Engineer: A lone tyrosine stands out in the largely helical site on our target, the ribosomal processing cysteine protease Prp from Anaerovibrio.

The target sequence is: MIEIKVYRNSQGRISGYDVRGHHGEYGSDIVCAGISSLAQTALKGVGQHLHREVDYRVASGDLHARLKGVPDELTDAILETMLIGFYDIQEYDPDEISISVVQEV

The starting minibinder, 75 residues long, is: GSFRFNGPSSPEARALALEALAMALGGAVVEVGNDPAMERAAIDMMRRQFPDLTEEEARELLEEEVRQWERELSQ

A model of the two together, with the target as the first chain:
């Protein structure tokens, strides 16, 4: 079972996300591999490709990421695509994935 | 979740989004040992988000990303 939280700032742009698995391993099955790769690739895209400062922690079964700067059109392109991917995977296995959006004030 | 994102607002943003999706799906394919079911699912997801892609274009992008991931993992 995978728990995903996506944080949106006061303007509605994604500012961070959390991915947590009850079994503690990425890649143990196809659903887990898909979610893990989306989350890690989004982090690489924002941090390494766009050179944005990101506070993050990657541990067994857990990934936490927070933009330190203001989200913009390019971070939206990466992070919203990640979120669409999460919903697409959820459709194939709805009992294994929980996605929630946290609106920050 | 809201799907109020109206897609990338510029050709640059669209290219970045497509590249990020292809890269992520290529990584997932490699992670599961190039399972054909995952390859099929990856192509379908790319075309759902980018409906103007042909199957051949989506497959070429995915295969390029798979090769890139395999090269990085071999180092």
């Amino acid at each position: 079972m995978i728990e995903i939280k996506v944080y949106r700032n006061s303007q509605g742009r994604i500012s961070g996300y959390d991915v947590r698995g009850h079994h503690g391993e990425y890649g143990s099955d196809i659903v887990c591999a898909g979610i893990s790769s989306l989350a890690q690739t989004a982090l690489k895209g924002v941090g390494q490709h766009l050179h944005r400062e990101v506070d993050y922690r990657v541990a067994s079964g857990d990934l936490h990421a927070r933009l330190k700067g203001v989200p913009d059109e390019l971070t939206d392109a990466i992070l919203e695509t990640m979120l669409i991917g999460f919903y697409d995977i959820q459709e194939y296995d709805p009992d294994e994935i929980s996605i929630s959006v946290v609106q920050e004030v | 979740g809201s799907f109020r994102f109206n897609g990338p607002s510029s050709p640059e943003a669209r290219a970045l989004a497509l590249e990020a999706l292809a890269m992520a799906l290529g990584g997932a394919v490699v992670e599961v040992g190039n399972d054909p079911a995952m390859e099929r699912a990856a192509i379908d997801m790319m075309r759902r988000q980018f409906p103007d892609l042909t199957e051949e274009e989506a497959r070429e992008l995915l295969e390029e990303e798979v090769r890139q991931w395999e090269r990085e993992l071999s180092q």

Analyst: The structures and outcomes here are all computed, so they are plausible predictions that no measurement has confirmed. The model cannot place the starting design reliably on Prp.

Engineer: What happens with binder phenylalanine 5 to tyrosine and alanine 37 to glutamate?

Analyst: That variant is far more likely to bind, by the model, and becomes the reference, the design we build on and compare against. Tyr5, in the binder's opening loop, rests against target Asp76 and Glu80, while Glu37 in the binder's second helix has no lasting contact. Tyrosine's hydroxyl may suit that acidic patch, but either replacement could be responsible.

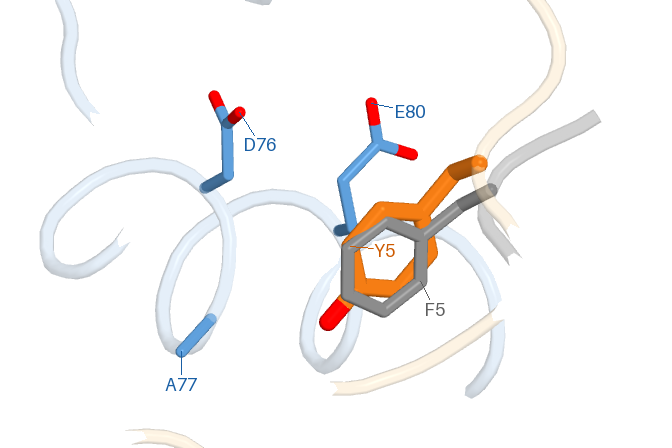
Phenylalanine 5 to tyrosine, with the old side chain gray, the new one orange, and target Asp76, Ala77 and Glu80 blue. Here and below, any dashes link polar atoms that lie close in one sampled model; the text follows the consensus of the predictions, so the two can differ.

Engineer: And valine 32 to leucine, in the first helix?

Analyst: Predicted binding is about the same, so valine stays. The longer leucine settles against target Asp29, Ile30 and Ala33, which valine only grazes, but the closer fit brings no clear gain.

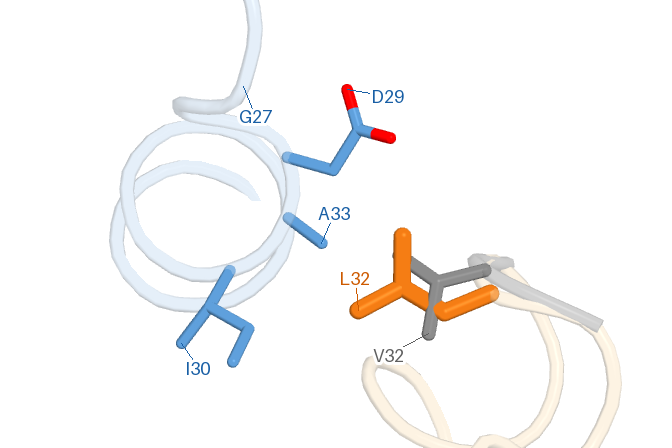
Valine 32 to leucine, beside target Gly27, Asp29, Ile30 and Ala33.

Engineer: How about phenylalanine 3 to histidine with tyrosine 5 to isoleucine?

Analyst: The pair is expected to hurt badly, leaving no reliable placement. In the reference, Phe3 lies against target Gly12 and Arg13, and Tyr5 covers the acidic patch. This loop may need broad aromatic rings, which a smaller, polar histidine and a branched isoleucine imitate poorly.

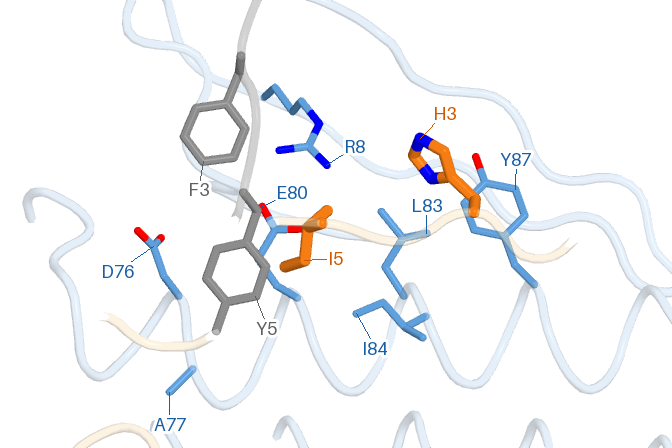
Phenylalanine 3 to histidine and tyrosine 5 to isoleucine, overlaid on the reference pose near target Arg8, Asp76 and Glu80.

Engineer: What about alanine 13 to glutamate and methionine 23 to isoleucine, both in the first helix?

Analyst: Binding becomes much less likely, by the model, and the pose uncertain. Binder Ala13 skims target Glu73, Leu74 and Ala77, while binder Met23 leans on target Thr41. Glutamate might be repelled by Glu73, or isoleucine might fit worse than flexible methionine.

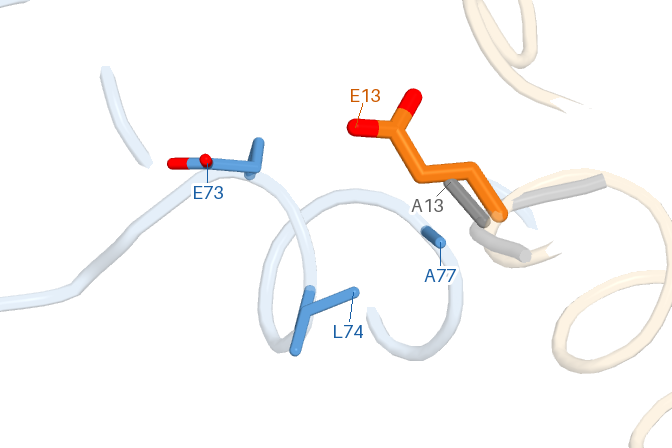
Alanine 13 to glutamate, beside target Glu73, Leu74 and Ala77.

Engineer: Suppose we combine alanine 28 to tyrosine with valine 32 to leucine.

Analyst: That is expected to hurt greatly. Ala28, in the first helix, meets target Ala33, and tyrosine extends to Ile30 and Gly34 as well. However, binder Leu32 reaches only Ile30, and binder Glu31 loses its packing against Ala33. Since leucine alone is neutral, the bulky ring probably disturbs a close fit.

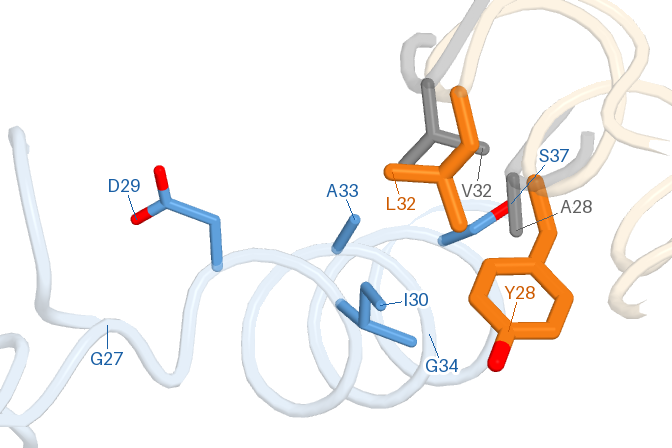
Alanine 28 to tyrosine and valine 32 to leucine, near target Ile30, Ala33 and Gly34.

Engineer: What follows from serine 9 to alanine and alanine 20 to lysine?

Analyst: The model makes this variant far less likely to bind and cannot settle its position. Alanine removes the hydroxyl of loop residue Ser9, which hydrogen-bonds to target Glu73. Lysine puts a long, charged chain where the first helix's Ala20 just brushes target Thr41. Either could be costly.

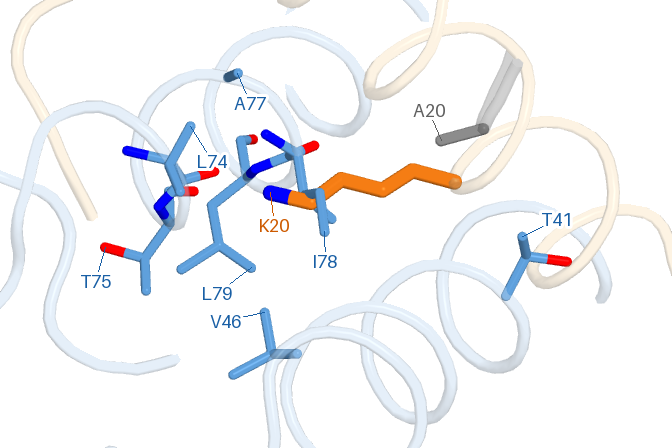
Alanine 20 to lysine, overlaid on the reference pose near target Thr41, Leu74 and Ile78.

Engineer: And glutamate 12 to proline with alanine 17 to glutamate?

Analyst: They are expected to hurt severely, and no dependable pose remains. Binder Glu12 normally contacts target Leu74, and binder Ala17 sits against target Ala77. Proline may alter the start of the first helix, while glutamate may force a charge into a snug, nonpolar spot.

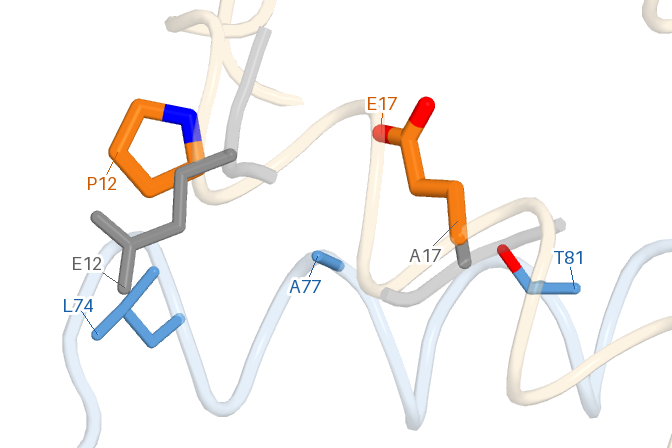
Alanine 17 to glutamate and glutamate 12 to proline, with target Leu74, Ala77 and Thr81.

Engineer: What does glycine 27 to asparagine do in that helix?

Analyst: It is expected to help greatly, and joins the reference. Glycine hardly reaches target Ser37, whereas asparagine nestles against it and forms a hydrogen bond, plausibly because its amide suits the serine's hydroxyl. Binder Glu37 also gains a hydrogen bond to the site's tyrosine, Tyr92. In exchange, binder Ala24 loses its backbone bond to Ser37, and binder Glu31 its packing against target Ala33.

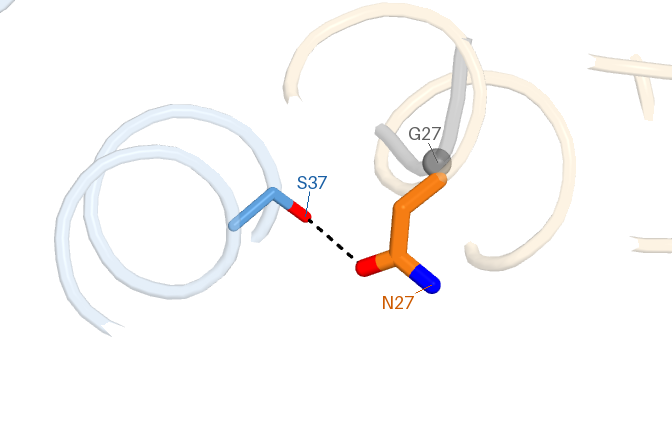
Glycine 27 to asparagine, beside target Ser37.

Engineer: From there, how does valine 32 to leucine fare with glutamate 56 to alanine?

Analyst: It is less likely to bind, by the model. Leucine adds target Asp29 and Ala33 to valine's contact with Ile30. Position 56, in the third helix, has no persistent target partner either way, so the contacts don't explain the decline.

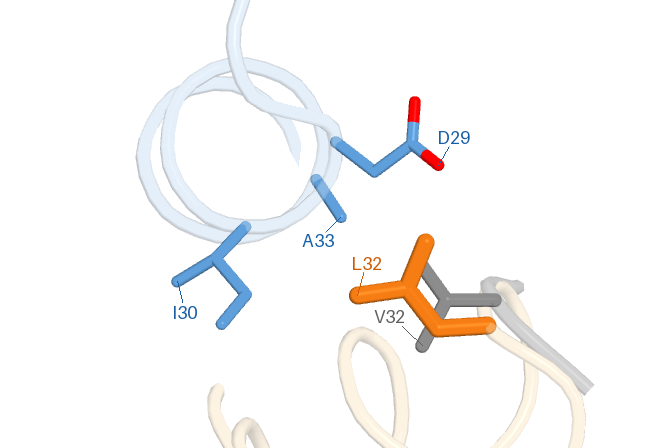
Valine 32 to leucine, with target Asp29, Ile30 and Ala33.

Engineer: And glutamate 31 to arginine with glutamate 56 to alanine?

Analyst: Those replacements are expected to hurt a great deal. The first helix's Glu31 only grazes target Ala33 and Ser37, while arginine presses against Ala33 and hydrogen-bonds to target Ser36. Yet binder Glu37 loses its bond to target Tyr92. Position 56 still makes no steady contact.

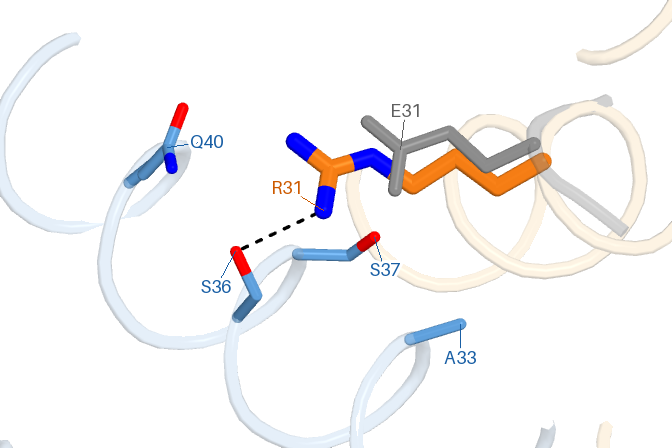
Glutamate 31 to arginine, near target Ala33, Ser36, Ser37 and Gln40.

Engineer: What comes of tyrosine 5 to glutamate with alanine 17 to valine?

Analyst: Binding is far less likely, by the model, with no trustworthy placement. Glutamate puts a negative charge where Tyr5 meets target Asp76 and Glu80, and valine adds branched bulk where Ala17 meets target Ala77. Repulsion and crowding are both plausible.

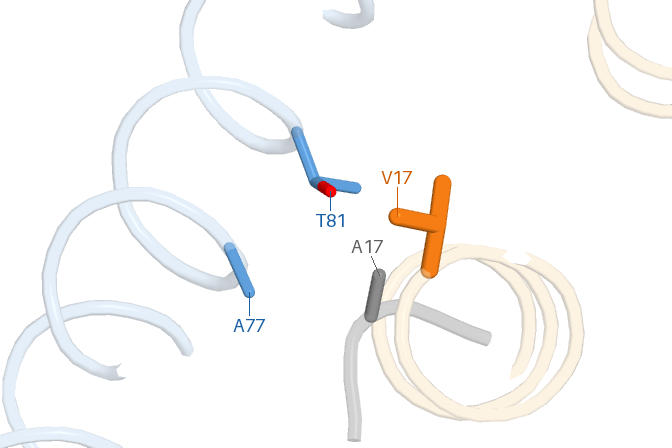
Alanine 17 to valine, beside target Ala77 and Thr81.

Engineer: What about glutamate 31 to arginine alone?

Analyst: It is expected to hurt badly even on its own, so Glu31 stays. Arginine again trades glutamate's glancing contacts for packing against target Ala33 and a bond to target Ser36, while binder Glu37 loses target Tyr92. Perhaps accommodating the long side chain shifts the binder at the expense of its fit elsewhere.

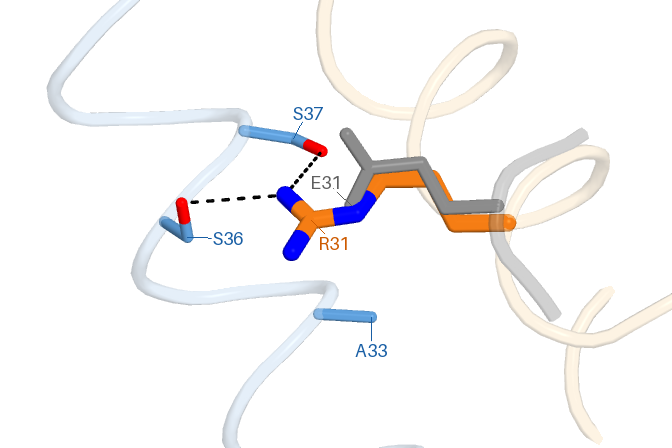
Glutamate 31 to arginine, with target Ala33, Ser36 and Ser37.

Engineer: How does asparagine 27 to phenylalanine fare?

Analyst: It is much less likely to bind, by the model. The ring still touches target Ser37 but cannot supply asparagine's hydrogen bond, and binder Glu37 lets go of target Tyr92. Packing alone seems insufficient here.

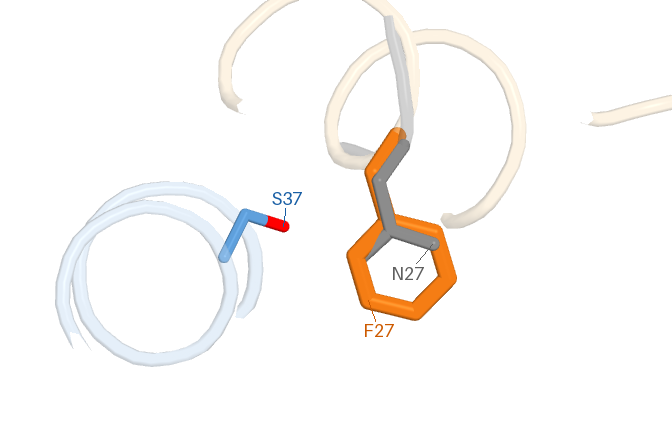
Asparagine 27 to phenylalanine, beside target Ser37.

Engineer: And asparagine 27 to serine with glutamine 49 to tyrosine?

Analyst: Together they are expected to hurt greatly, leaving the pose unresolved. Serine may be too short to engage target Ser37 as asparagine does. Gln49, in the second helix, hydrogen-bonds to the backbone of target Thr81 and lies against Ile84, an arrangement a rigid ring may not reproduce.

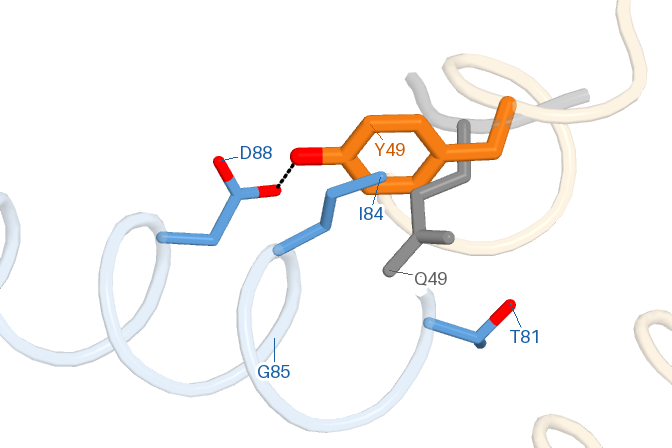
Glutamine 49 to tyrosine, near target Thr81, Ile84, Gly85 and Asp88.

Engineer: What about asparagine 27 to histidine with methionine 38 to phenylalanine?

Analyst: By the model, binding is far less likely. Histidine keeps the packing and hydrogen bond with target Ser37, and phenylalanine in the second helix keeps methionine's contact with target Ile30. Binder Glu37 again loses target Tyr92, so either ring may nudge the helices out of position.

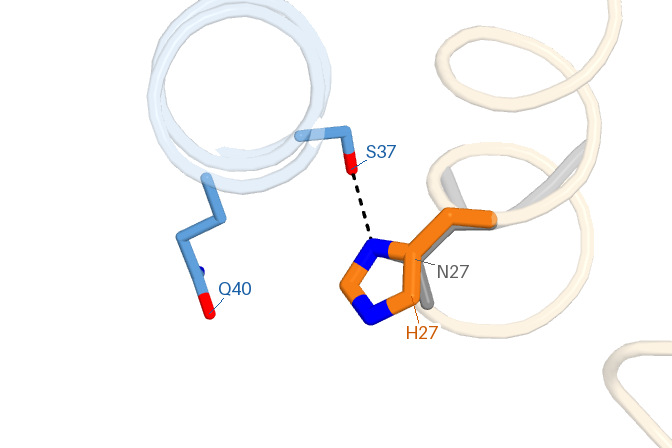
Asparagine 27 to histidine, beside target Ser37 and Gln40.

Engineer: What does asparagine 6 to glutamine do?

Analyst: Predicted binding is essentially unchanged, and the reference stands. Neither amide makes a lasting target contact from this loop position.

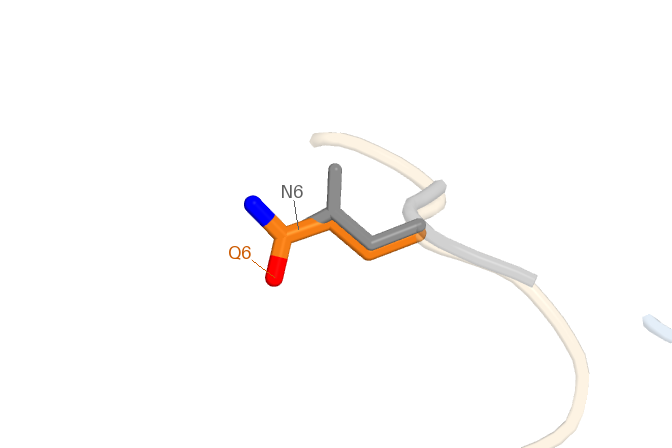
Asparagine 6 to glutamine, with no target residue close enough to draw.

Engineer: And asparagine 6 to glutamine with valine 32 to leucine?

Analyst: The combination is expected to help, and becomes the reference. Gln6 still has no steady partner, while leucine spreads from target Ile30 onto Asp29 and Ala33. That wider packing may contribute, but each replacement alone is neutral, leucine on an earlier reference, so neither earns sole credit.

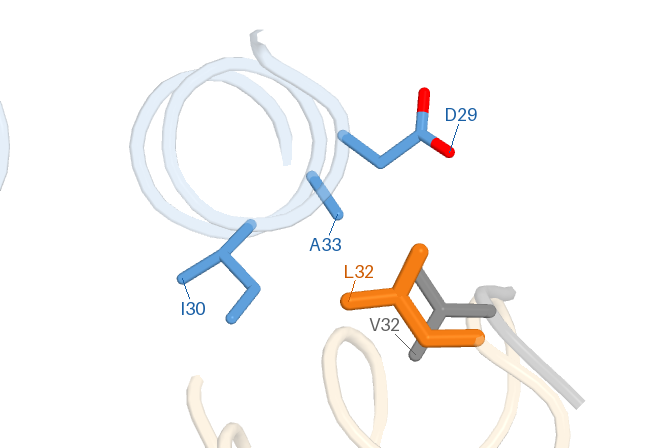
Valine 32 to leucine, against target Asp29, Ile30 and Ala33.

Engineer: Which design is best overall?

Analyst: That one, carrying Tyr5, Gln6, Asn27, Leu32 and Glu37. It is far more likely to bind than the start, by the model, and its predicted interface is confident.

Its sequence is: GSFRYQGPSSPEARALALEALAMALGNAVVELGNDPEMERAAIDMMRRQFPDLTEEEARELLEEEVRQWERELSQ

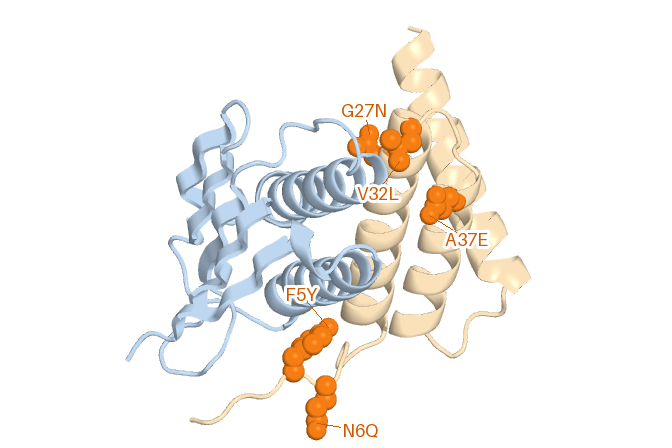
The whole final complex, with the target pale blue, the binder pale orange and side chains that differ from the start as orange spheres.

Engineer: So what does this target want from a binder?

Analyst: In the opening loop, the predictions favor aromatic Phe3 and Tyr5 near target Arg13, Asp76 and Glu80, with Ser9 and Ser10 hydrogen-bonding to target Glu73. Along the first helix they favor small residues at 13, 17, 20 and 28, Leu16 against target Leu50, Leu74 and Ile78, a compact amide at 27 for target Ser37, and Leu32 for target Ile30, provided the binder also carries Gln6.

In the second helix, Met45 covers target Gly85 and Ile89, Arg48 forms salt bridges with target Asp88 and Glu91, and Gln49 bonds to target Thr81. Target Tyr92 ends up against binder Ala41, so its earlier bond to binder Glu37 appears dispensable.

The predictions argue against phenylalanine at 27 and arginine at 31. Less certainly, because the evidence comes from paired replacements, they discourage acids facing the target's acidic patch and bulk in place of the small interface alanines.